A binder for this HicA family toxin from Aquimarina sp. MAR_2010_214, part of a type II toxin-antitoxin system, faces two kinds of chemistry side by side. A helix rich in glutamates lies next to nonpolar side chains, so covering the oily surface risks stripping water from charges that then need new partners.

The target sequence is: MKQEGIYSVAQLAAYLKSEAYHLTYRQGSNDAYYNPRNRQYIFIPIFHERLLSKEEIIELFTESKATDLPPELEYHRFTLYLHAR

The starting nanobody is: QVQLQESGGGLVQAGGSLRLSCTVSGRTDITVAMGWFRQAAGKGREFVAAMGLRSGRTYHTDSVKGRFTISKDSAKNTMYLQMNSLKPEDTAVYYCAHALIFLPSDISGNFGNWGQGTQVTVSS

Predicted complex (target, then binder):
């Protein structure tokens, strides 16, 4: 059973890849993911075992210019992706 | 690349006020947060305040809560730190910093780039 509201950076990276994002480069302690379909970037931490709360994932979506979806909806899509696997 | 320029430091009496400015230039399209750090002589750099640029959410270290206010002027790519009720313990070099991610659980850890610094000296 997956722990609700706490997910790893690795899980977030997998979701981004499923949404057409590609890891392109590293800057500092962050990896840049680029989506050629919408030409947007989102940065996530490089340490894949790092755990992120629901609020932190929503904050990443909120501060990113990478998506036109409301951050809460993007979070919902992320959790659906993980639970359907 | 992102360039950061702090200004507004100086000498002030205890109880006084200063406003620091940080002007951001270069590649600002990927910056998601801005913050202030300070370093007193002989000590490590410490977190002071930070702000998410899209959310407007702010965070302040406990010792400055109620006295310092972080803000921004998006039209000028400028961030401010309004410092009121200054104490001698606030004496430090103040650094502006930017971040590509903004995670509430480790706010100070989001920042790795900062400017040259501006000296703030608070006398009794």

Numbering runs sequentially along each chain and follows no antibody scheme. All structures and outcomes here are computed predictions, untested by experiment. Every swap is in the binder, and each mutant is compared with the reference, the best design so far.

## Mutant 1: V32L, R54K

With V32L in CDR1 and R54K in CDR2, the nanobody is expected to be a weaker binder. In the reference, V32 rests against target E63, while R54 hydrogen-bonds to target T62 and E63. The mutant cannot be placed reliably, so neither swap can be singled out.

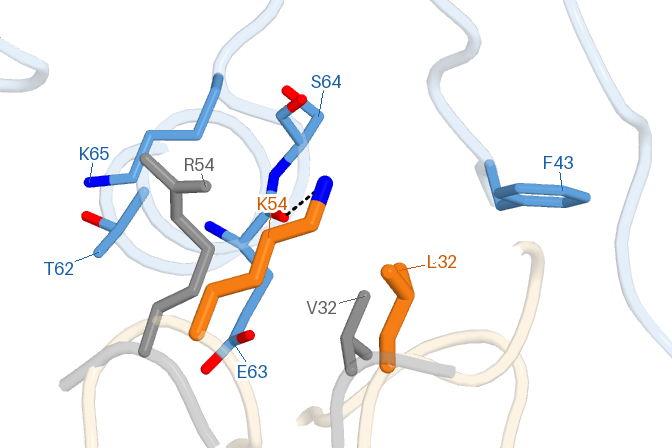
R54K and V32L near target T62, E63, S64 and K65, with old side chains gray, new ones orange and target residues blue. Throughout, dashed lines are the polar contacts of just the one model drawn; the discussion ignores those that don't recur across predictions.

## Mutant 2: L103I

L103I, in CDR3, is expected to give a much stronger binder and becomes the reference. Isoleucine keeps leucine's contacts with target E56 and L60 but leaves target L52. Binder R54 gains a salt bridge to target D68, and binder S105 shifts its hydrogen bond from target E56 to E59. Branching nearer the backbone may seat the loop better.

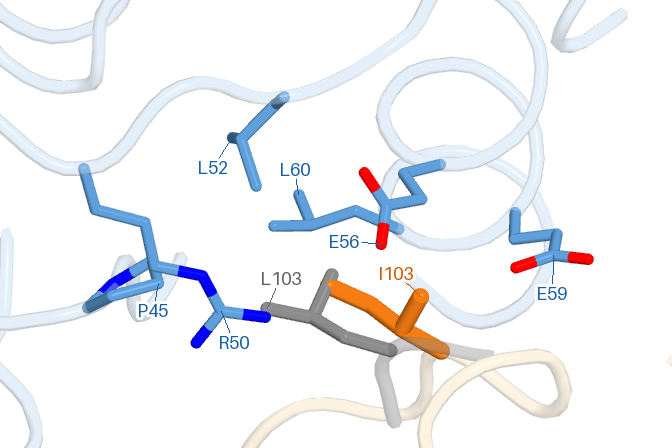
L103I beside target L52, E56 and L60.

## Mutant 3: G52L, S55R

A much weaker binder is expected from G52L and S55R in CDR2. Binder G52 only grazes target E63, while S55 hydrogen-bonds to it through both backbone and side chain. Enlarging both may crowd that glutamate, although no dependable structure emerges to show it.

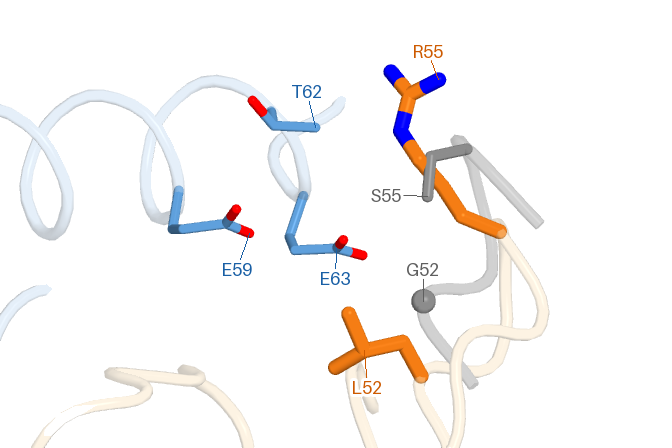
S55R and G52L near target E59, T62 and E63.

## Mutant 4: I101V, P104R, G112Q

Together, I101V, P104R and G112Q in CDR3 are expected to make a stronger binder, and all three carry forward. Valine keeps target N30 and F43, trading P45 for I44 and L60. Where proline simply touched target E59, arginine forms a salt bridge and a backbone hydrogen bond to it and lies along E55 and E56. Binder Q112 adds a hydrogen bond to target Q27. A positive charge suits this acidic helix, but the credit cannot be divided.

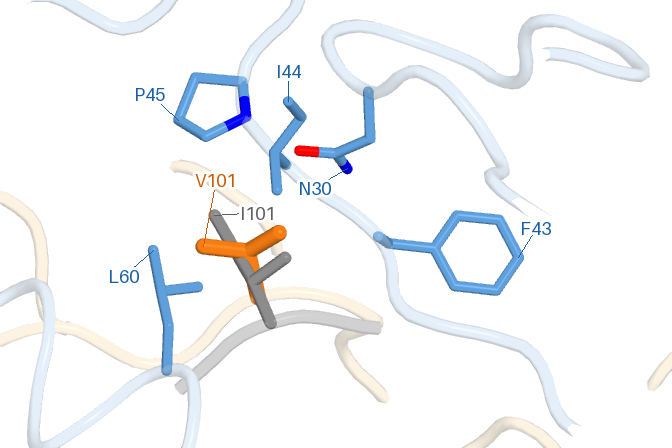
I101V among target N30, F43, I44, P45 and L60.

## Mutant 5: R27N, D106E, N110V

The mutant carrying R27N, D106E and N110V is expected to be a much weaker binder. The longer E106 forms a salt bridge with target R50, but in CDR1 N27 loses arginine's hydrogen bond to target Y25, and V110 withdraws from target S29 and N30. Binder I103 also leaves target L60. A new salt bridge does not guarantee a better interface.

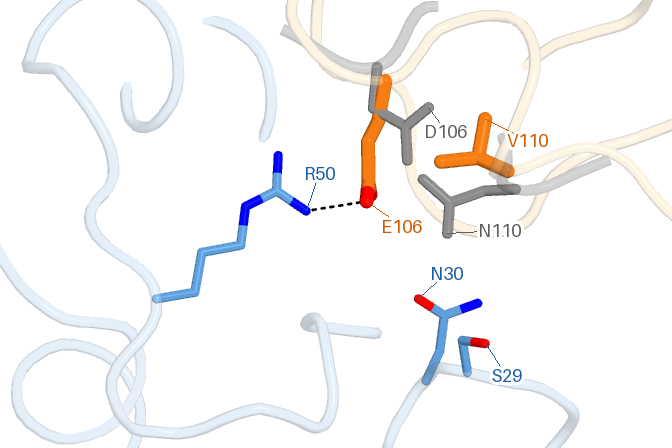
D106E and N110V near target S29, N30 and R50.

## Mutant 6: T31V

T31V is expected to leave binding about the same, and the reference stays. Neither residue makes lasting contact with the target from this CDR1 position, which probably explains why the hydroxyl is dispensable.

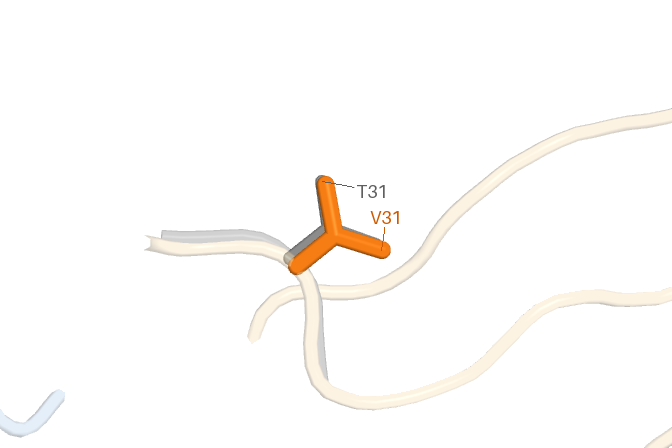
T31V, with no target residue close enough to draw.

## Mutant 7: I30F, R104L

Combining I30F with R104L is expected to produce a much weaker binder. Phenylalanine meets target Y41 and F43 just as isoleucine did. Leucine still touches target E56 and E59 but loses arginine's salt bridge and backbone hydrogen bond. Leaving the glutamates beside an oily group is a plausible cost, though the CDR1 swap may contribute.

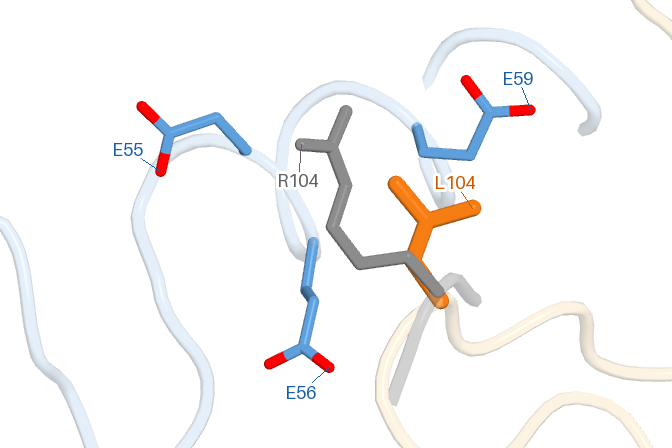
R104L facing target E55, E56 and E59.

## Mutant 8: S55H

S55H alone is expected to make a much weaker binder. Histidine preserves serine's hydrogen bonding to target E63 and presses against it too. However, binder R54 loses contact with target S64 and K65, and binder R57 lies less closely against target E59. The ring seems to disturb its neighbors.

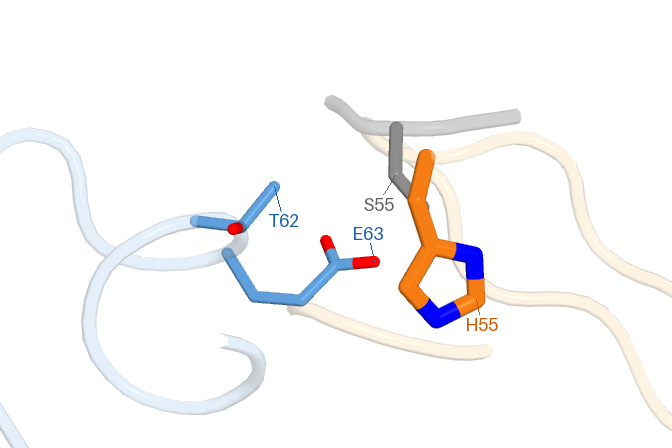
S55H beside target T62 and E63.

## Mutant 9: L100I, I103L

For L100I with I103L, a much weaker binder is expected. I100 adds target N30 to the existing contacts with Q27 and F43, and L103 spreads beyond target E56 and L60 to P45 and L52. These broader contacts do not explain the result, but it agrees with the earlier preference for isoleucine at 103.

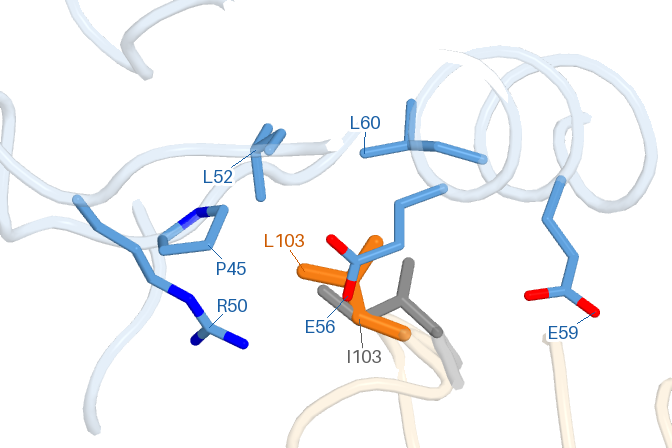
I103L among target P45, L52, E56 and L60.

## Mutant 10: V101I, I103L, R104P

V101I, I103L and R104P restore three starting residues and are expected to yield a much weaker binder. I101 exchanges target I44 for P45, and L103 keeps the same partners. Proline, lacking both charge and a backbone NH, loses arginine's bonds to target E59, and binder S105 lets go of target R50. Both the polar losses and loop shape may matter.

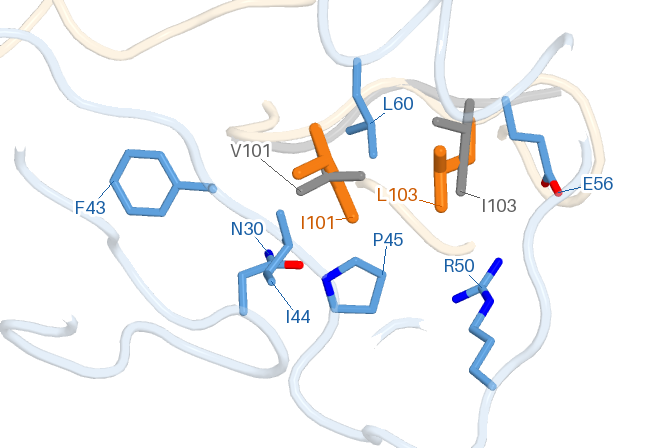
V101I and I103L near target F43, I44, P45, E56 and L60.

## Mutant 11: T28S, S55G, Y59W

With T28S, S55G and Y59W, the design is expected to be a much weaker binder. Binder position 28 stays clear of the target, and W59, like tyrosine, only brushes target E59. Glycine keeps the backbone hydrogen bond to target E63 but has no hydroxyl to offer, making it the likeliest cause.

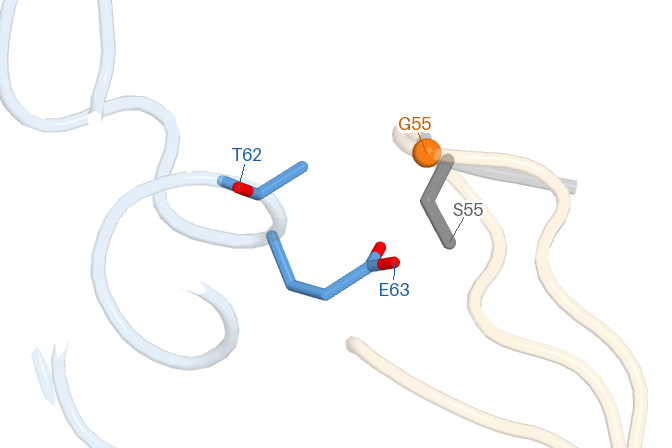
S55G beside target T62 and E63.

## Mutant 12: S105D, N110K

The CDR3 pair S105D and N110K is expected to give a much weaker binder. Serine's hydroxyl bonded to target R50 and E56, whereas aspartate keeps only the backbone bond and sets a negative charge beside E56. Lysine gains a hydrogen bond to target S29 but approaches the positive R50. Either repulsion could be responsible.

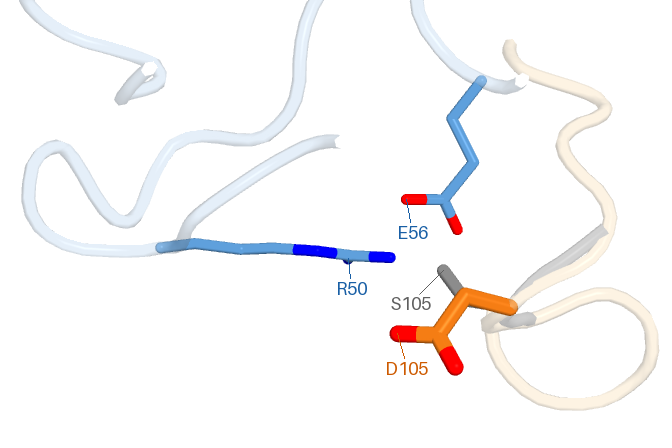
S105D near target R50 and E56.

## Mutant 13: R57H, I103Y

A weaker binder is expected when R57H accompanies I103Y. In CDR2, R57 bridged target E59 and E63, and the shorter, mostly neutral histidine holds neither. Tyrosine leaves target L60, reaching L52 and E59 and hydrogen-bonding to R50. These additions apparently fail to offset the losses.

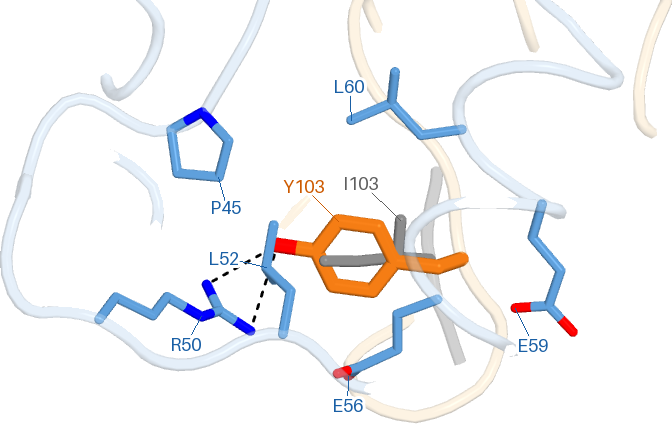
I103Y among target R50, L52, E56, E59 and L60.

## Mutant 14: Y59I, N110Q

Y59I with N110Q is expected to make a stronger binder, and this becomes the reference. Isoleucine gives up tyrosine's faint contact with target E59, and glutamine only skims target S29, much as asparagine did. Neighboring binder G109 gains a backbone hydrogen bond to that serine, so the effect may be indirect.

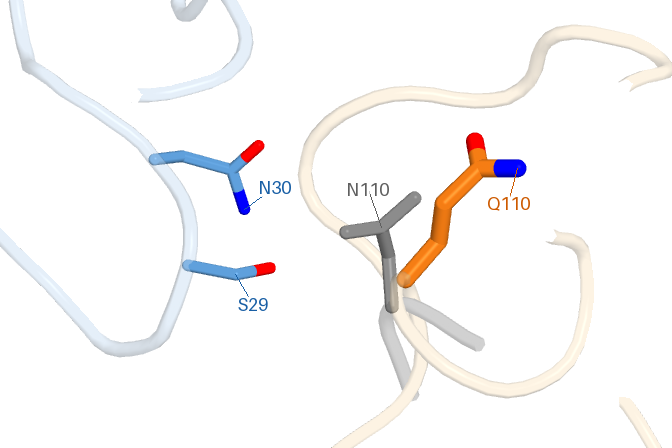
N110Q near target S29 and N30.

## Mutant 15: I103L, R104P, Q110L

The swaps I103L, R104P and Q110L are expected to leave a much weaker binder. They replace the residues resting on target L60, bridging to E59 and skimming S29. The predicted placement is too uncertain for new contacts to be read, but the outcome echoes mutant 10, which shares two swaps.

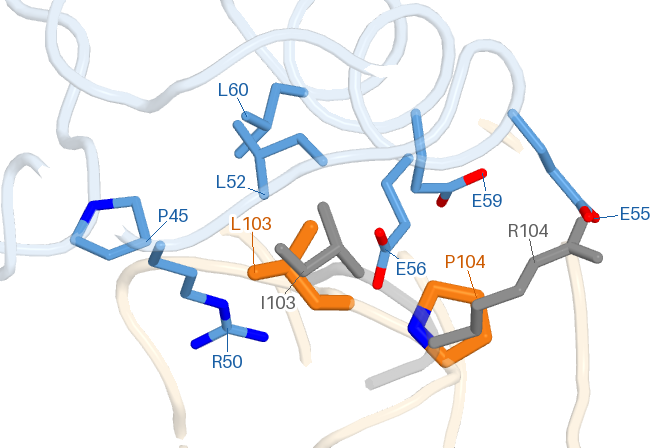
I103L and R104P near target E55, E56, E59 and L60.

## Mutant 16: S55R

On its own, S55R is expected to give a weaker binder. Arginine might seem a natural partner for target E63, yet it lies against target T62 and forfeits serine's hydrogen bonds. Binder R54 also loses its backbone bond to E63. Geometry appears to matter more than charge here.

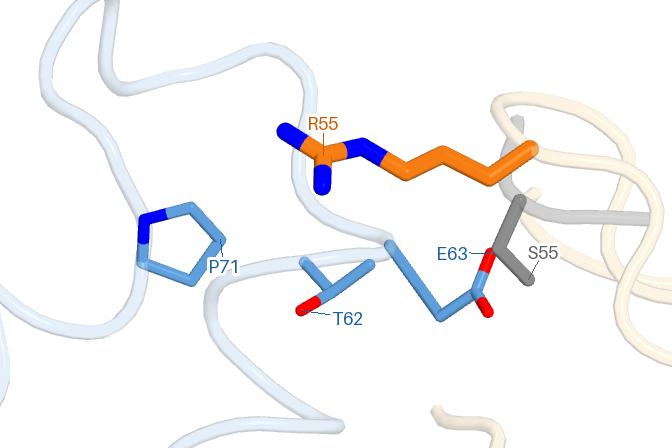
S55R near target T62, E63 and P71.

## Mutant 17: I59Y

Reversing one swap with I59Y is expected to give an equally strong binder, or nearly so, and the reference keeps isoleucine. Tyrosine again brushes target E59, and binder G109 loses its bond to target S29. This points to N110Q as the useful swap in mutant 14, while casting doubt on that bond as the explanation.

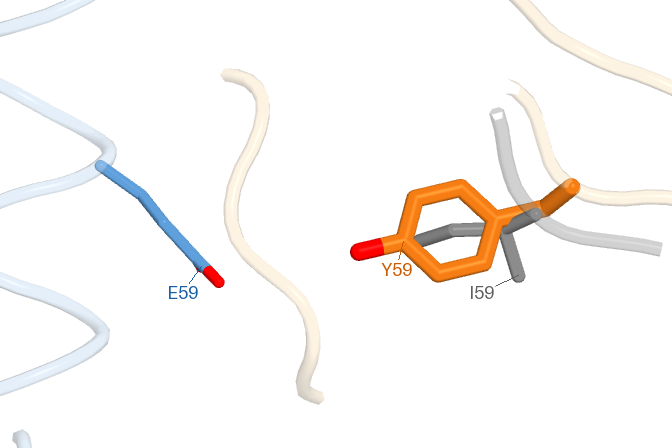
I59Y near target E59.

## Mutant 18: G52Y

G52Y is expected to make a much weaker binder. Tyrosine lies against target E63, which glycine scarcely reached. Meanwhile binder R57 eases off target E59, V101 trades target I44 for L60, and I103 trades target L60 for L52. Added bulk seems to unsettle both loops, consistent with mutant 3.

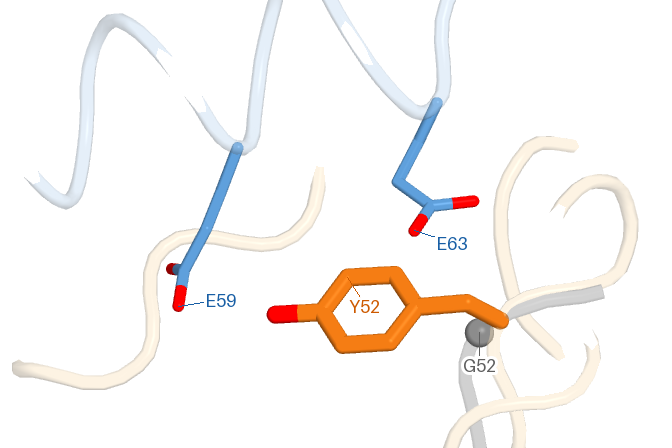
G52Y beside target E59 and E63.

## Mutant 19: D29E, S55R, F102D

From D29E, S55R and F102D, a much weaker binder is expected. In the reference, binder D29 hardly reaches target K65, while S55 and F102 both engage target E63. No trustworthy arrangement is found for the mutant. S55R is already unfavorable alone, and replacing phenylalanine with an acid beside a glutamate may worsen matters.

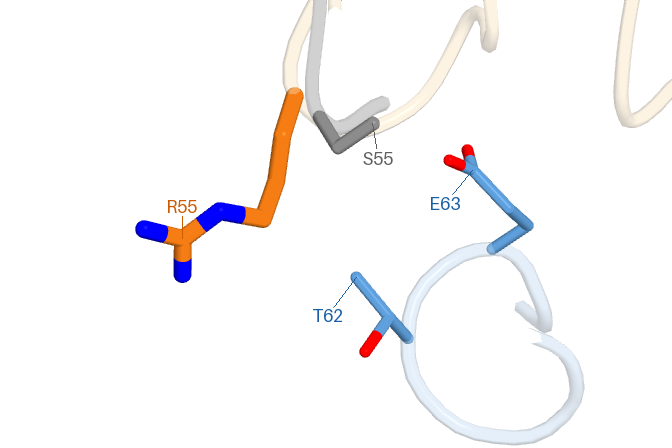
S55R near target T62 and E63, with the mutant laid onto the reference's pose.

## The final design

Mutant 14 is the best overall, carrying Y59I, I101V, L103I, P104R, N110Q and G112Q. Its interface is confidently predicted, and it is expected to be a much stronger binder than the start.

Its sequence is: QVQLQESGGGLVQAGGSLRLSCTVSGRTDITVAMGWFRQAAGKGREFVAAMGLRSGRTIHTDSVKGRFTISKDSAKNTMYLQMNSLKPEDTAVYYCAHALVFIRSDISGQFQNWGQGTQVTVSS

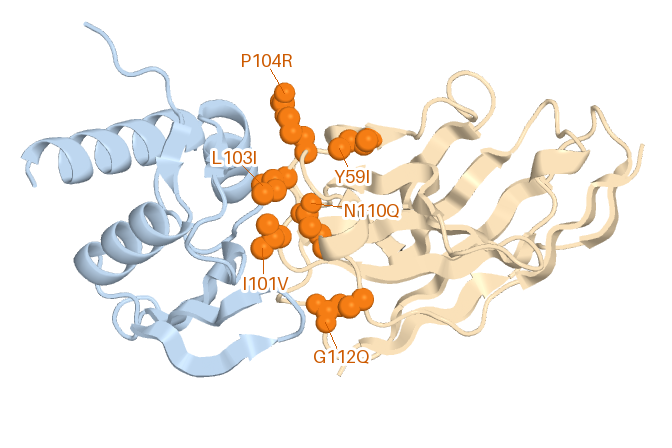
The final complex, with the target pale blue, the binder pale orange and side chains that differ from the start as orange spheres.

The predictions favor a binder that surrounds target E59 and E63 with well-placed partners. Arginines at binder positions 57 and 104 supply salt bridges, while R54 and S55 hydrogen-bond to E63, and V32 and F102 rest against it. Serine is preferred at 55 over every alternative tried, and glycine at 52. On the nonpolar side, binder I30, L100 and V101 cover target F43, and isoleucine at 103 meets L60, the best-isolated predicted gain. A small, neutral hydrogen-bonding residue at 105 fits between target R50 and E56, with binder D106 pairing with R50. Glutamine seems favored at 110, while 31 and 59 tolerate the swaps tested singly.

The predictions argue against bulk at binder positions 52 and 55 and against leucine at 103. Less directly, since those swaps came in groups, they discourage removing the arginines facing the acidic helix or placing like charges together. Added contacts appear worthwhile only when the surrounding ones survive.